Interviewer: An arginine flanked by leucines marks this site on small ribosomal subunit protein bS20, from Candidatus Harrisonbacteria.

The target: MITDSAKKAYRQSLRRRARNIERKTKLQKTIKGYKALVVAKKMEEAAKALPNLYAIIDKTAKVGIIKENKANRLKSRLTHLLGSKS

The starting minibinder: DERKARLERLKSLLKQMEEKEKKPEEFFKDPKAIKDLAKKIASLAKELGMKDLADELVEDMENAPPPEHPDDVFFPFQFVFIELELIKLLNQ

A model of the two together, with the target as the first chain:
Amino acid sequence: MITDSAKKAYRQSLRRRARNIERKTKLQKTIKGYKALVVAKKMEEAAKALPNLYAIIDKTAKVGIIKENKANRLKSRLTHLLGSKS
Amino acid sequence: DERKARLERLKSLLKQMEEKEKKPEEFFKDPKAIKDLAKKIASLAKELGMKDLADELVEDMENAPPPEHPDDVFFPFQFVFIELELIKLLNQ
Repeated sequence: MITDSAKKAYRQSLRRRARNIERKTKLQKTIKGYKALVVAKKMEEAAKALPNLYAIIDKTAKVGIIKENKANRLKSRLTHLLGSKS
Repeated sequence: DERKARLERLKSLLKQMEEKEKKPEEFFKDPKAIKDLAKKIASLAKELGMKDLADELVEDMENAPPPEHPDDVFFPFQFVFIELELIKLLNQ
């Protein structure tokens, strides 16, 4: 016995799942791009990419995909990879 | 020396992970091979002085929820910067 309310809840869970996959994919691709800039020693371009990457990390944490302590550690590590700021 | 051999071994393990990332569907239903490889990477990275990165990788792999998409199998590994630290060590 599957009610109309149960069917609606199932469809809503699928849409939520799809949005989370998109957010995970966006974060993965953005981190990969940042790492590639660091490997290529394009540090000015990497530094310019950080504000957008921070925003994506913060959004990913806000919606519960990653924990806030993980997001904070990740942001700290991303900044540290630039190394030569001071 | 032993340290250089460990660096080259870590490089090889990271390359193995990179190759598995090209075929994510193979690991979607059962990511055990990815978790096992990540633990080997972490163990060797710890021996090379990357304890914080290694511990974080293990924690992320152990706490990862079941994947919802083939690419999710590798999502926790995206937070690992062991490969960048290795490049720095190899260039010294």

What is the evidence?

Designer: Structures and binding effects alike are computed, with nothing measured experimentally.

Interviewer: The first design puts tyrosine in place of the binder's Glu56 and aspartate in place of Phe79. What happens?

Designer: Glu56 forms salt bridges with target Arg73 and Arg77; Phe79 has no steady partner. By the model, binding is far less likely. No reliable pose emerges, perhaps because those bridges are lost.

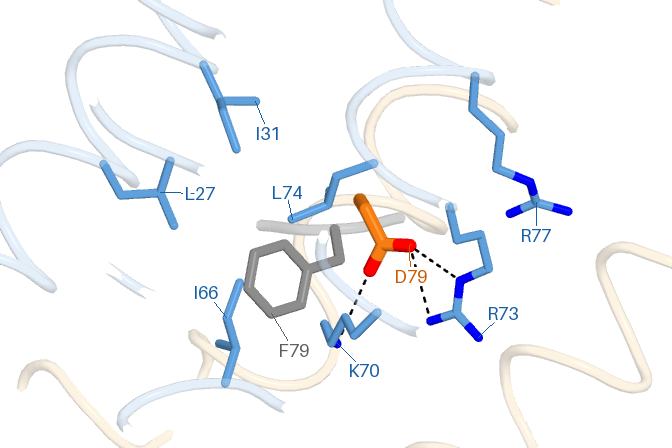
Aspartate (orange) in place of Phe79 (gray), with target residues including Ile31 and Leu74 (blue). Each close-up shows one of several predicted models, with close polar atoms joined by dashes; some don't hold up in repeat predictions, and the text doesn't count them.

Interviewer: Tyrosine in place of Glu56, with methionine in place of Leu84?

Designer: Glu56 pairs with the arginines; Leu84 touches target Lys35 and Leu81. Predicted binding is again far less likely, with no dependable pose. Suspicion falls on the shared swap.

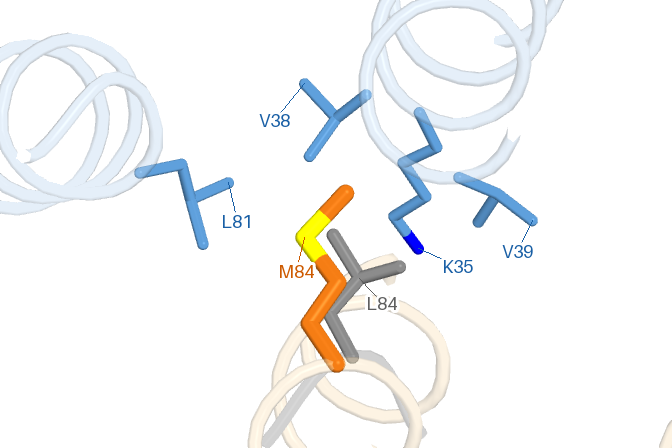
Methionine in place of Leu84, overlaid on the earlier pose, with target Lys35 and Leu81.

Interviewer: Aspartate in place of Ala64 and valine in place of Leu84?

Designer: Ala64, in a loop, lacks a partner; Leu84 meets target Lys35 and Leu81. This design is far more likely to bind, by the model, and becomes the running best. The pose shifts, Asp64 pairs with target Lys70, and Val84 keeps both contacts. Either added attraction or a better fit could contribute.

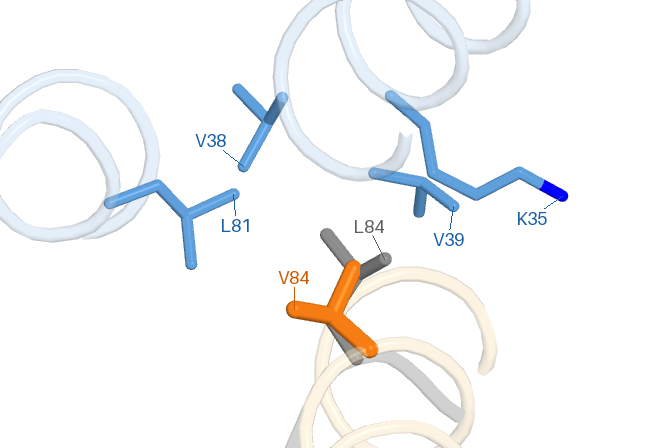
Valine in place of Leu84, with target Lys35 and Leu81.

Interviewer: Arginine in place of Glu59 and glycine in place of His69?

Designer: Glu59 has no regular contact; His69 hydrogen-bonds to target Arg17. The model finds binding more likely, so both swaps stay. Gly69 only grazes Arg17, and Arg59 sits near the like-charged target Arg73, which explains no gain. Perhaps a freer loop allows the new bridge from binder Asp72 to target Lys24.

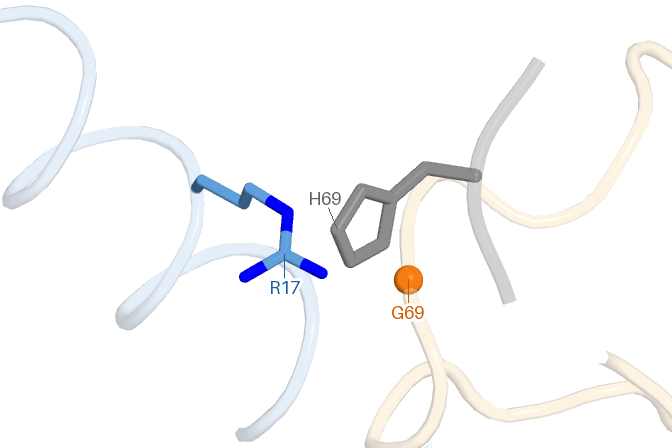
Glycine in place of His69, with target Arg17.

Interviewer: Leucine in place of Phe75 and tyrosine in place of Val80?

Designer: Phe75 rests against target Gln28, Ile31 and Lys32, and Val80 against Ile31 and Lys35. Binding is predicted to be more likely, and both carry forward. Leu75 just brushes Gln28, while Tyr80 hydrogen-bonds to it and covers the other three, apparently taking over the patch.

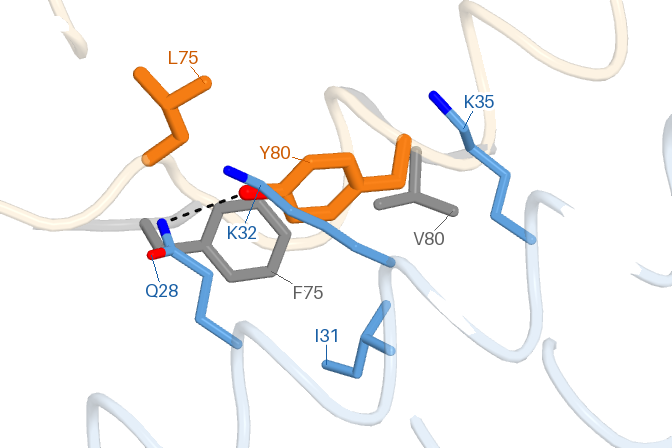
Leucine in place of Phe75 and tyrosine in place of Val80, with target Gln28, Ile31, Lys32 and Lys35.

Interviewer: Aspartate in place of Glu21 and tryptophan in place of Phe74?

Designer: Glu21 engages target Gln28 and Lys32; the loop's Phe74 lies on Lys24, Thr25 and Gln28. Modelled binding is far less likely. The pose shifts, Asp21 trades Lys32 for Lys24, and Trp74 makes only a backbone hydrogen bond to Lys24. Lost ring packing may matter.

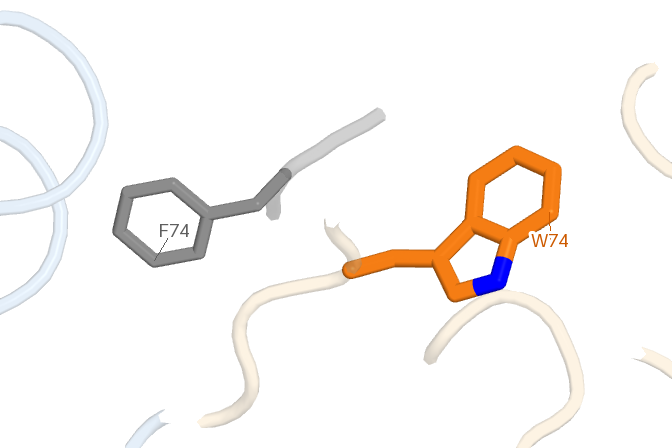
Tryptophan in place of Phe74, with the old binder overlaid on the new pose.

Interviewer: Methionine in place of Phe27 and glutamate in place of Asp52?

Designer: Phe27 makes no lasting contact, and Asp52 skims target Arg77. The design is about as likely to bind, by the model, so the running best stands. The replacements behave likewise, suggesting peripheral positions.

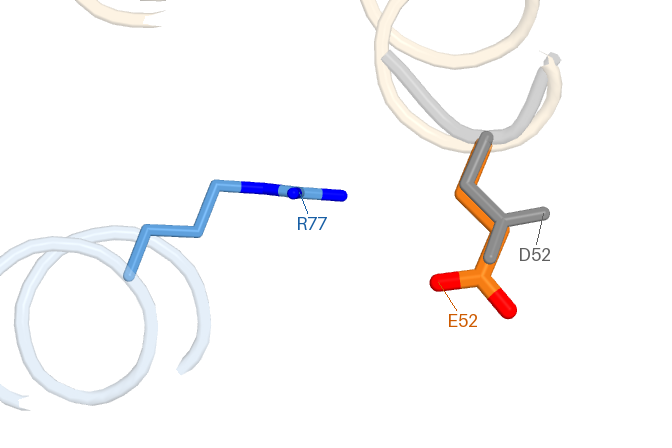
Glutamate in place of Asp52, with target Arg77.

Interviewer: Tryptophan in place of both Phe74 and Phe77?

Designer: Phe74 covers the target's Thr25 patch; Phe77 meets Lys70 and Leu74. The prediction is that binding is less likely. Trp74 moves toward target Leu27 and Ile65, and Trp77 adds Arg73 and Arg77. The larger rings may reach further but fit less well.

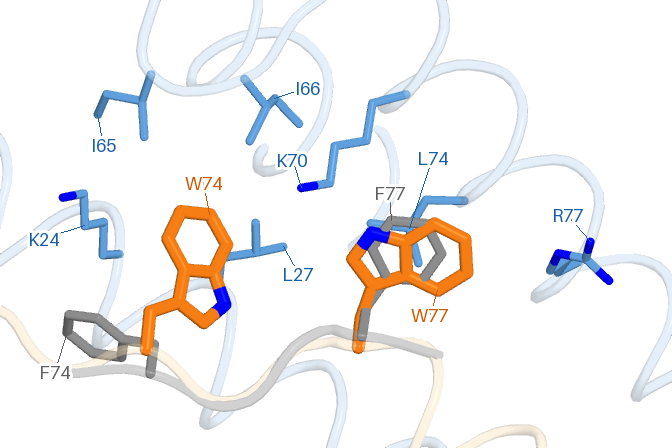
Tryptophan in place of Phe74 and Phe77, with target Lys24, Leu27, Lys70 and Leu74.

Interviewer: Aspartate in place of Glu56 and alanine in place of Ile87?

Designer: Glu56 bridges the arginines; Ile87 touches target Val39. This one is less likely to bind, by the model. Asp56 keeps both bridges, but Ala87 loses Val39, a plausible cost.

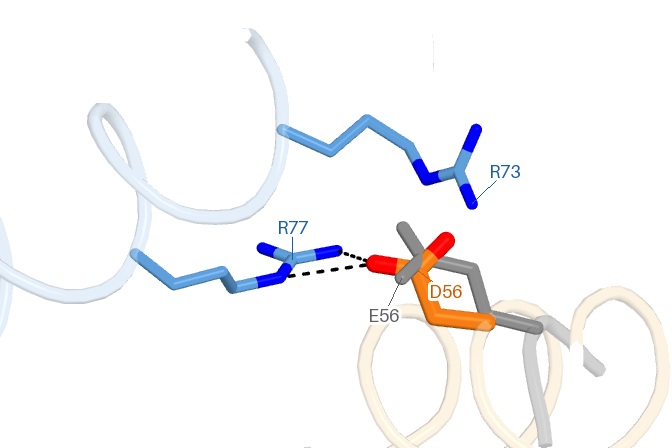
Aspartate in place of Glu56, with target Arg73 and Arg77.

Interviewer: Isoleucine in place of Glu56 and serine in place of Phe81?

Designer: Glu56 holds its bridges, while Phe81 nestles among target Leu74, Arg77, Leu78 and Leu81. Computed binding is far less likely. No trustworthy pose appears, possibly because charge pairing and hydrophobic cover vanish together.

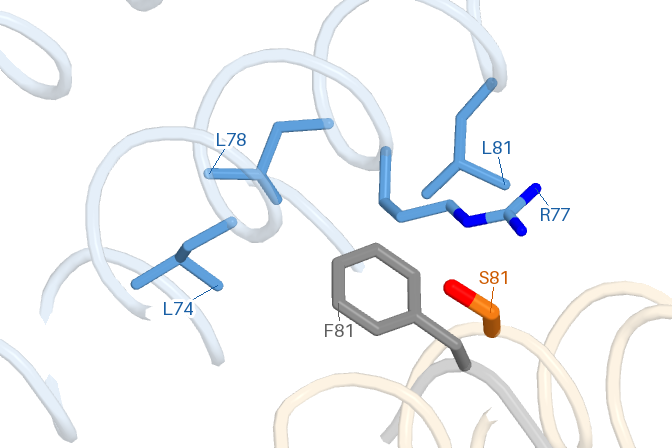
Serine in place of Phe81, with target Leu74, Arg77, Leu78 and Leu81.

Interviewer: Alanine in place of Glu56 and tyrosine in place of Phe81?

Designer: The same arginine and leucine contacts are at stake. By the model, binding is far less likely, and the pose is uncertain. A hydroxyl may suit the leucines poorly, but losing the acid could suffice.

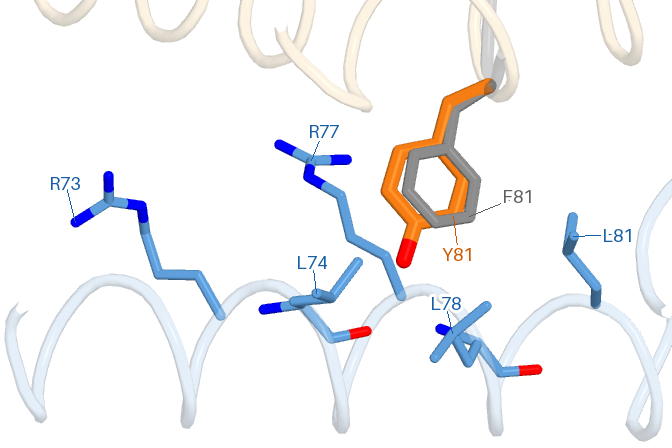
Tyrosine in place of Phe81, overlaid on the earlier pose, with target Leu74, Leu78 and Leu81.

Interviewer: Lysine in place of Glu21 and glycine in place of Tyr80?

Designer: Both originals contact target Gln28 and Lys32, and Tyr80 also covers Ile31 and Lys35. Binding is less likely in the model. Lys21 finds no partner and Gly80 scarcely reaches Lys35, probably leaving this patch underused.

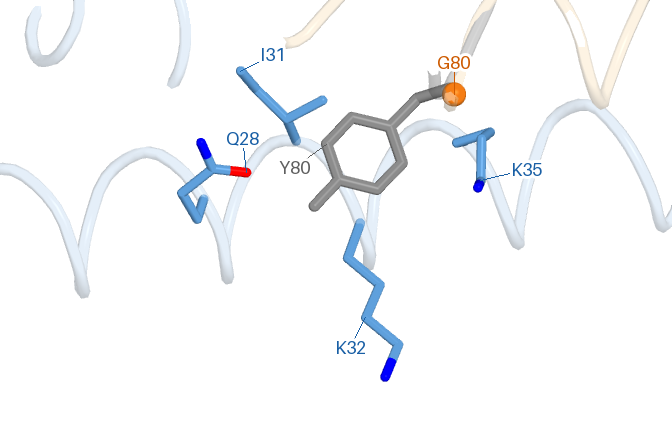
Glycine in place of Tyr80, with target Gln28, Ile31, Lys32 and Lys35.

Interviewer: Glutamate in place of Leu53 and glutamine in place of Lys88?

Designer: Leu53 leans on target Arg77; Lys88 has no steady contact. The model rates this less likely to bind. Glu53 adds a bridge to Arg77, and Gln88 remains unengaged. The bridge may not repay the cost of partly burying a charge.

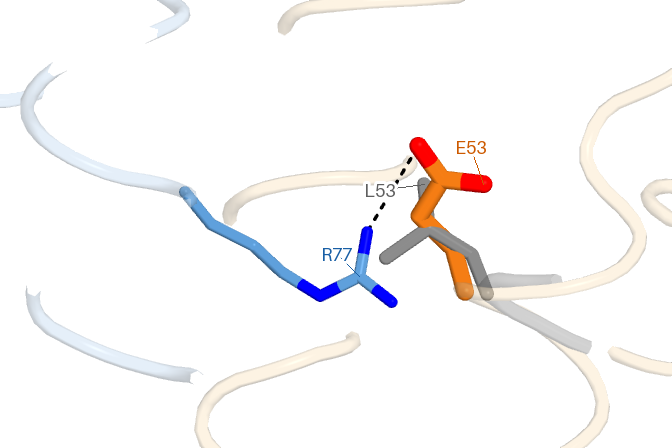
Glutamate in place of Leu53, with target Arg77.

Interviewer: Lysine in place of Glu56 and histidine in place of Phe74?

Designer: Glu56 pairs with the target's arginines, and Phe74 covers its Thr25 patch. Predicted binding is far less likely, without a settled pose. Charge repulsion and a more polar ring could both contribute.

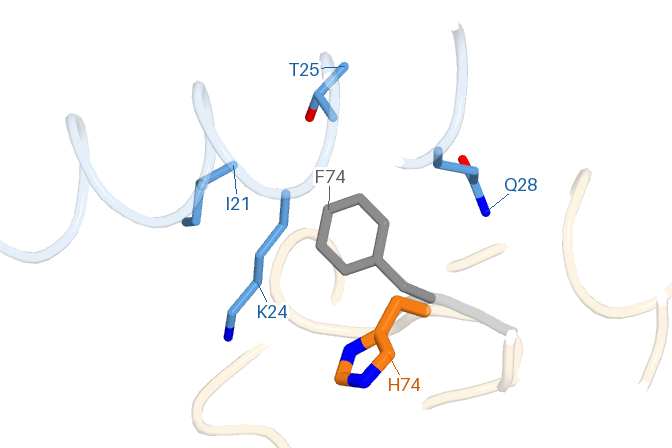
Histidine in place of Phe74, overlaid on the earlier pose, with target Lys24, Thr25 and Gln28.

Interviewer: Serine in place of Phe74 and arginine in place of Glu83?

Designer: Phe74 covers that same patch; Glu83 pairs with target Lys35. The result is far less likely to bind, by the model. No convincing pose remains, perhaps because packing disappears while attraction becomes repulsion.

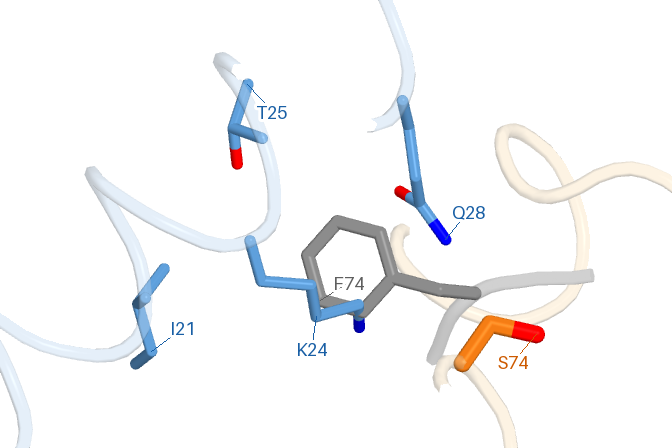
Serine in place of Phe74, with target Lys24, Thr25 and Gln28.

Interviewer: Phenylalanine in place of Asp71 and glycine in place of Asp72?

Designer: These loop acids touch target Ile21 and bridge to Arg17 and Lys24, respectively. The model makes binding far less likely. Neither replacement holds a contact, and binder Phe74 loses Thr25 and Gln28, suggesting that the acids position the loop.

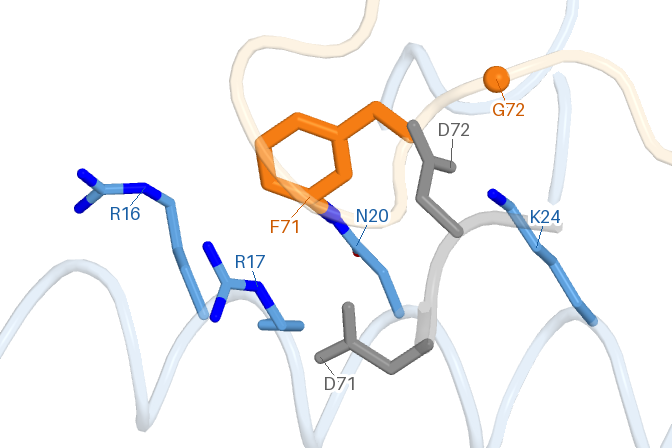
Phenylalanine in place of Asp71 and glycine in place of Asp72, the old binder overlaid on the new pose, with target Arg17 and Lys24.

Interviewer: Aspartate in place of Glu56 and glutamate in place of Asp72?

Designer: Glu56 bridges target Arg73 and Arg77, and Asp72 bridges Lys24. Binding is far less likely, by the model. Asp56 retains its partners, but Glu72 switches to Arg17, and binder Asp60 loses its bridge to target Lys70. Length seems to matter alongside charge.

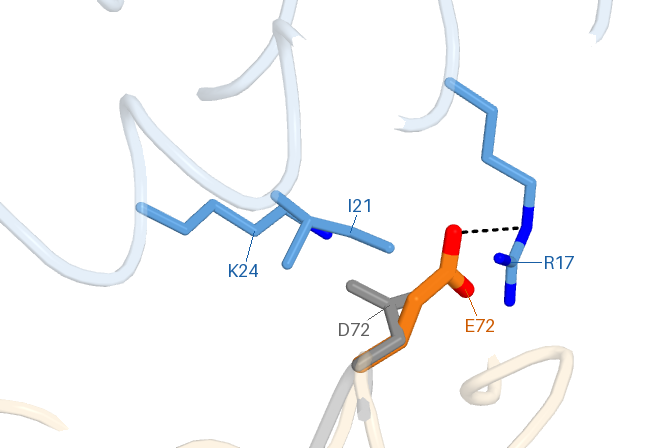
Glutamate in place of Asp72, with target Arg17, Ile21 and Lys24.

Interviewer: Which design is best overall?

Designer: The one carrying Arg59, Asp64, Gly69, Leu75, Tyr80 and Val84, predicted to be far more likely to bind than the start.

Its sequence: DERKARLERLKSLLKQMEEKEKKPEEFFKDPKAIKDLAKKIASLAKELGMKDLADELVRDMENDPPPEGPDDVFLPFQFYFIEVELIKLLNQ

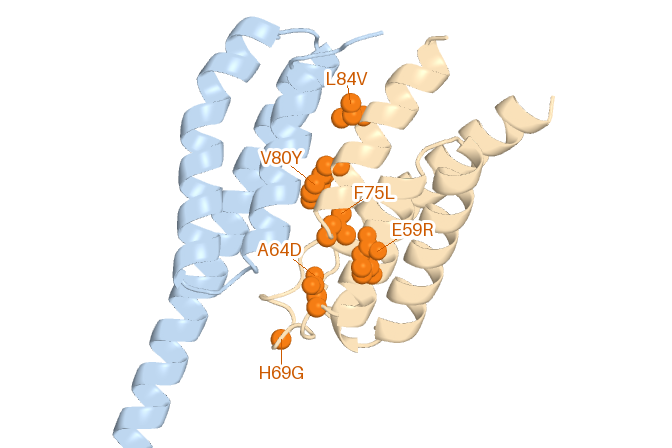
The final complex, target pale blue and binder pale orange, with changed side chains as orange spheres.

Interviewer: What does this target want from a binder?

Designer: The predictions favor acids around a hydrophobic center, though paired swaps leave individual credit uncertain. Binder Glu56, Asp60 and Asp64 face the target's Lys70, Arg73 and Arg77 cluster. The binder loop's Glu68, Asp71 and Asp72 meet target Arg17 and Lys24, while Glu21 and Glu83 pair with target Lys32 and Lys35.

For packing, they favor phenylalanine at binder positions 74, 77 and 81, tyrosine at 80 to hydrogen-bond with target Gln28, and aliphatic side chains at 53, 84 and 87. They argue against removing or reversing the interface acids, resizing the rings, or assuming that an extra salt bridge always helps.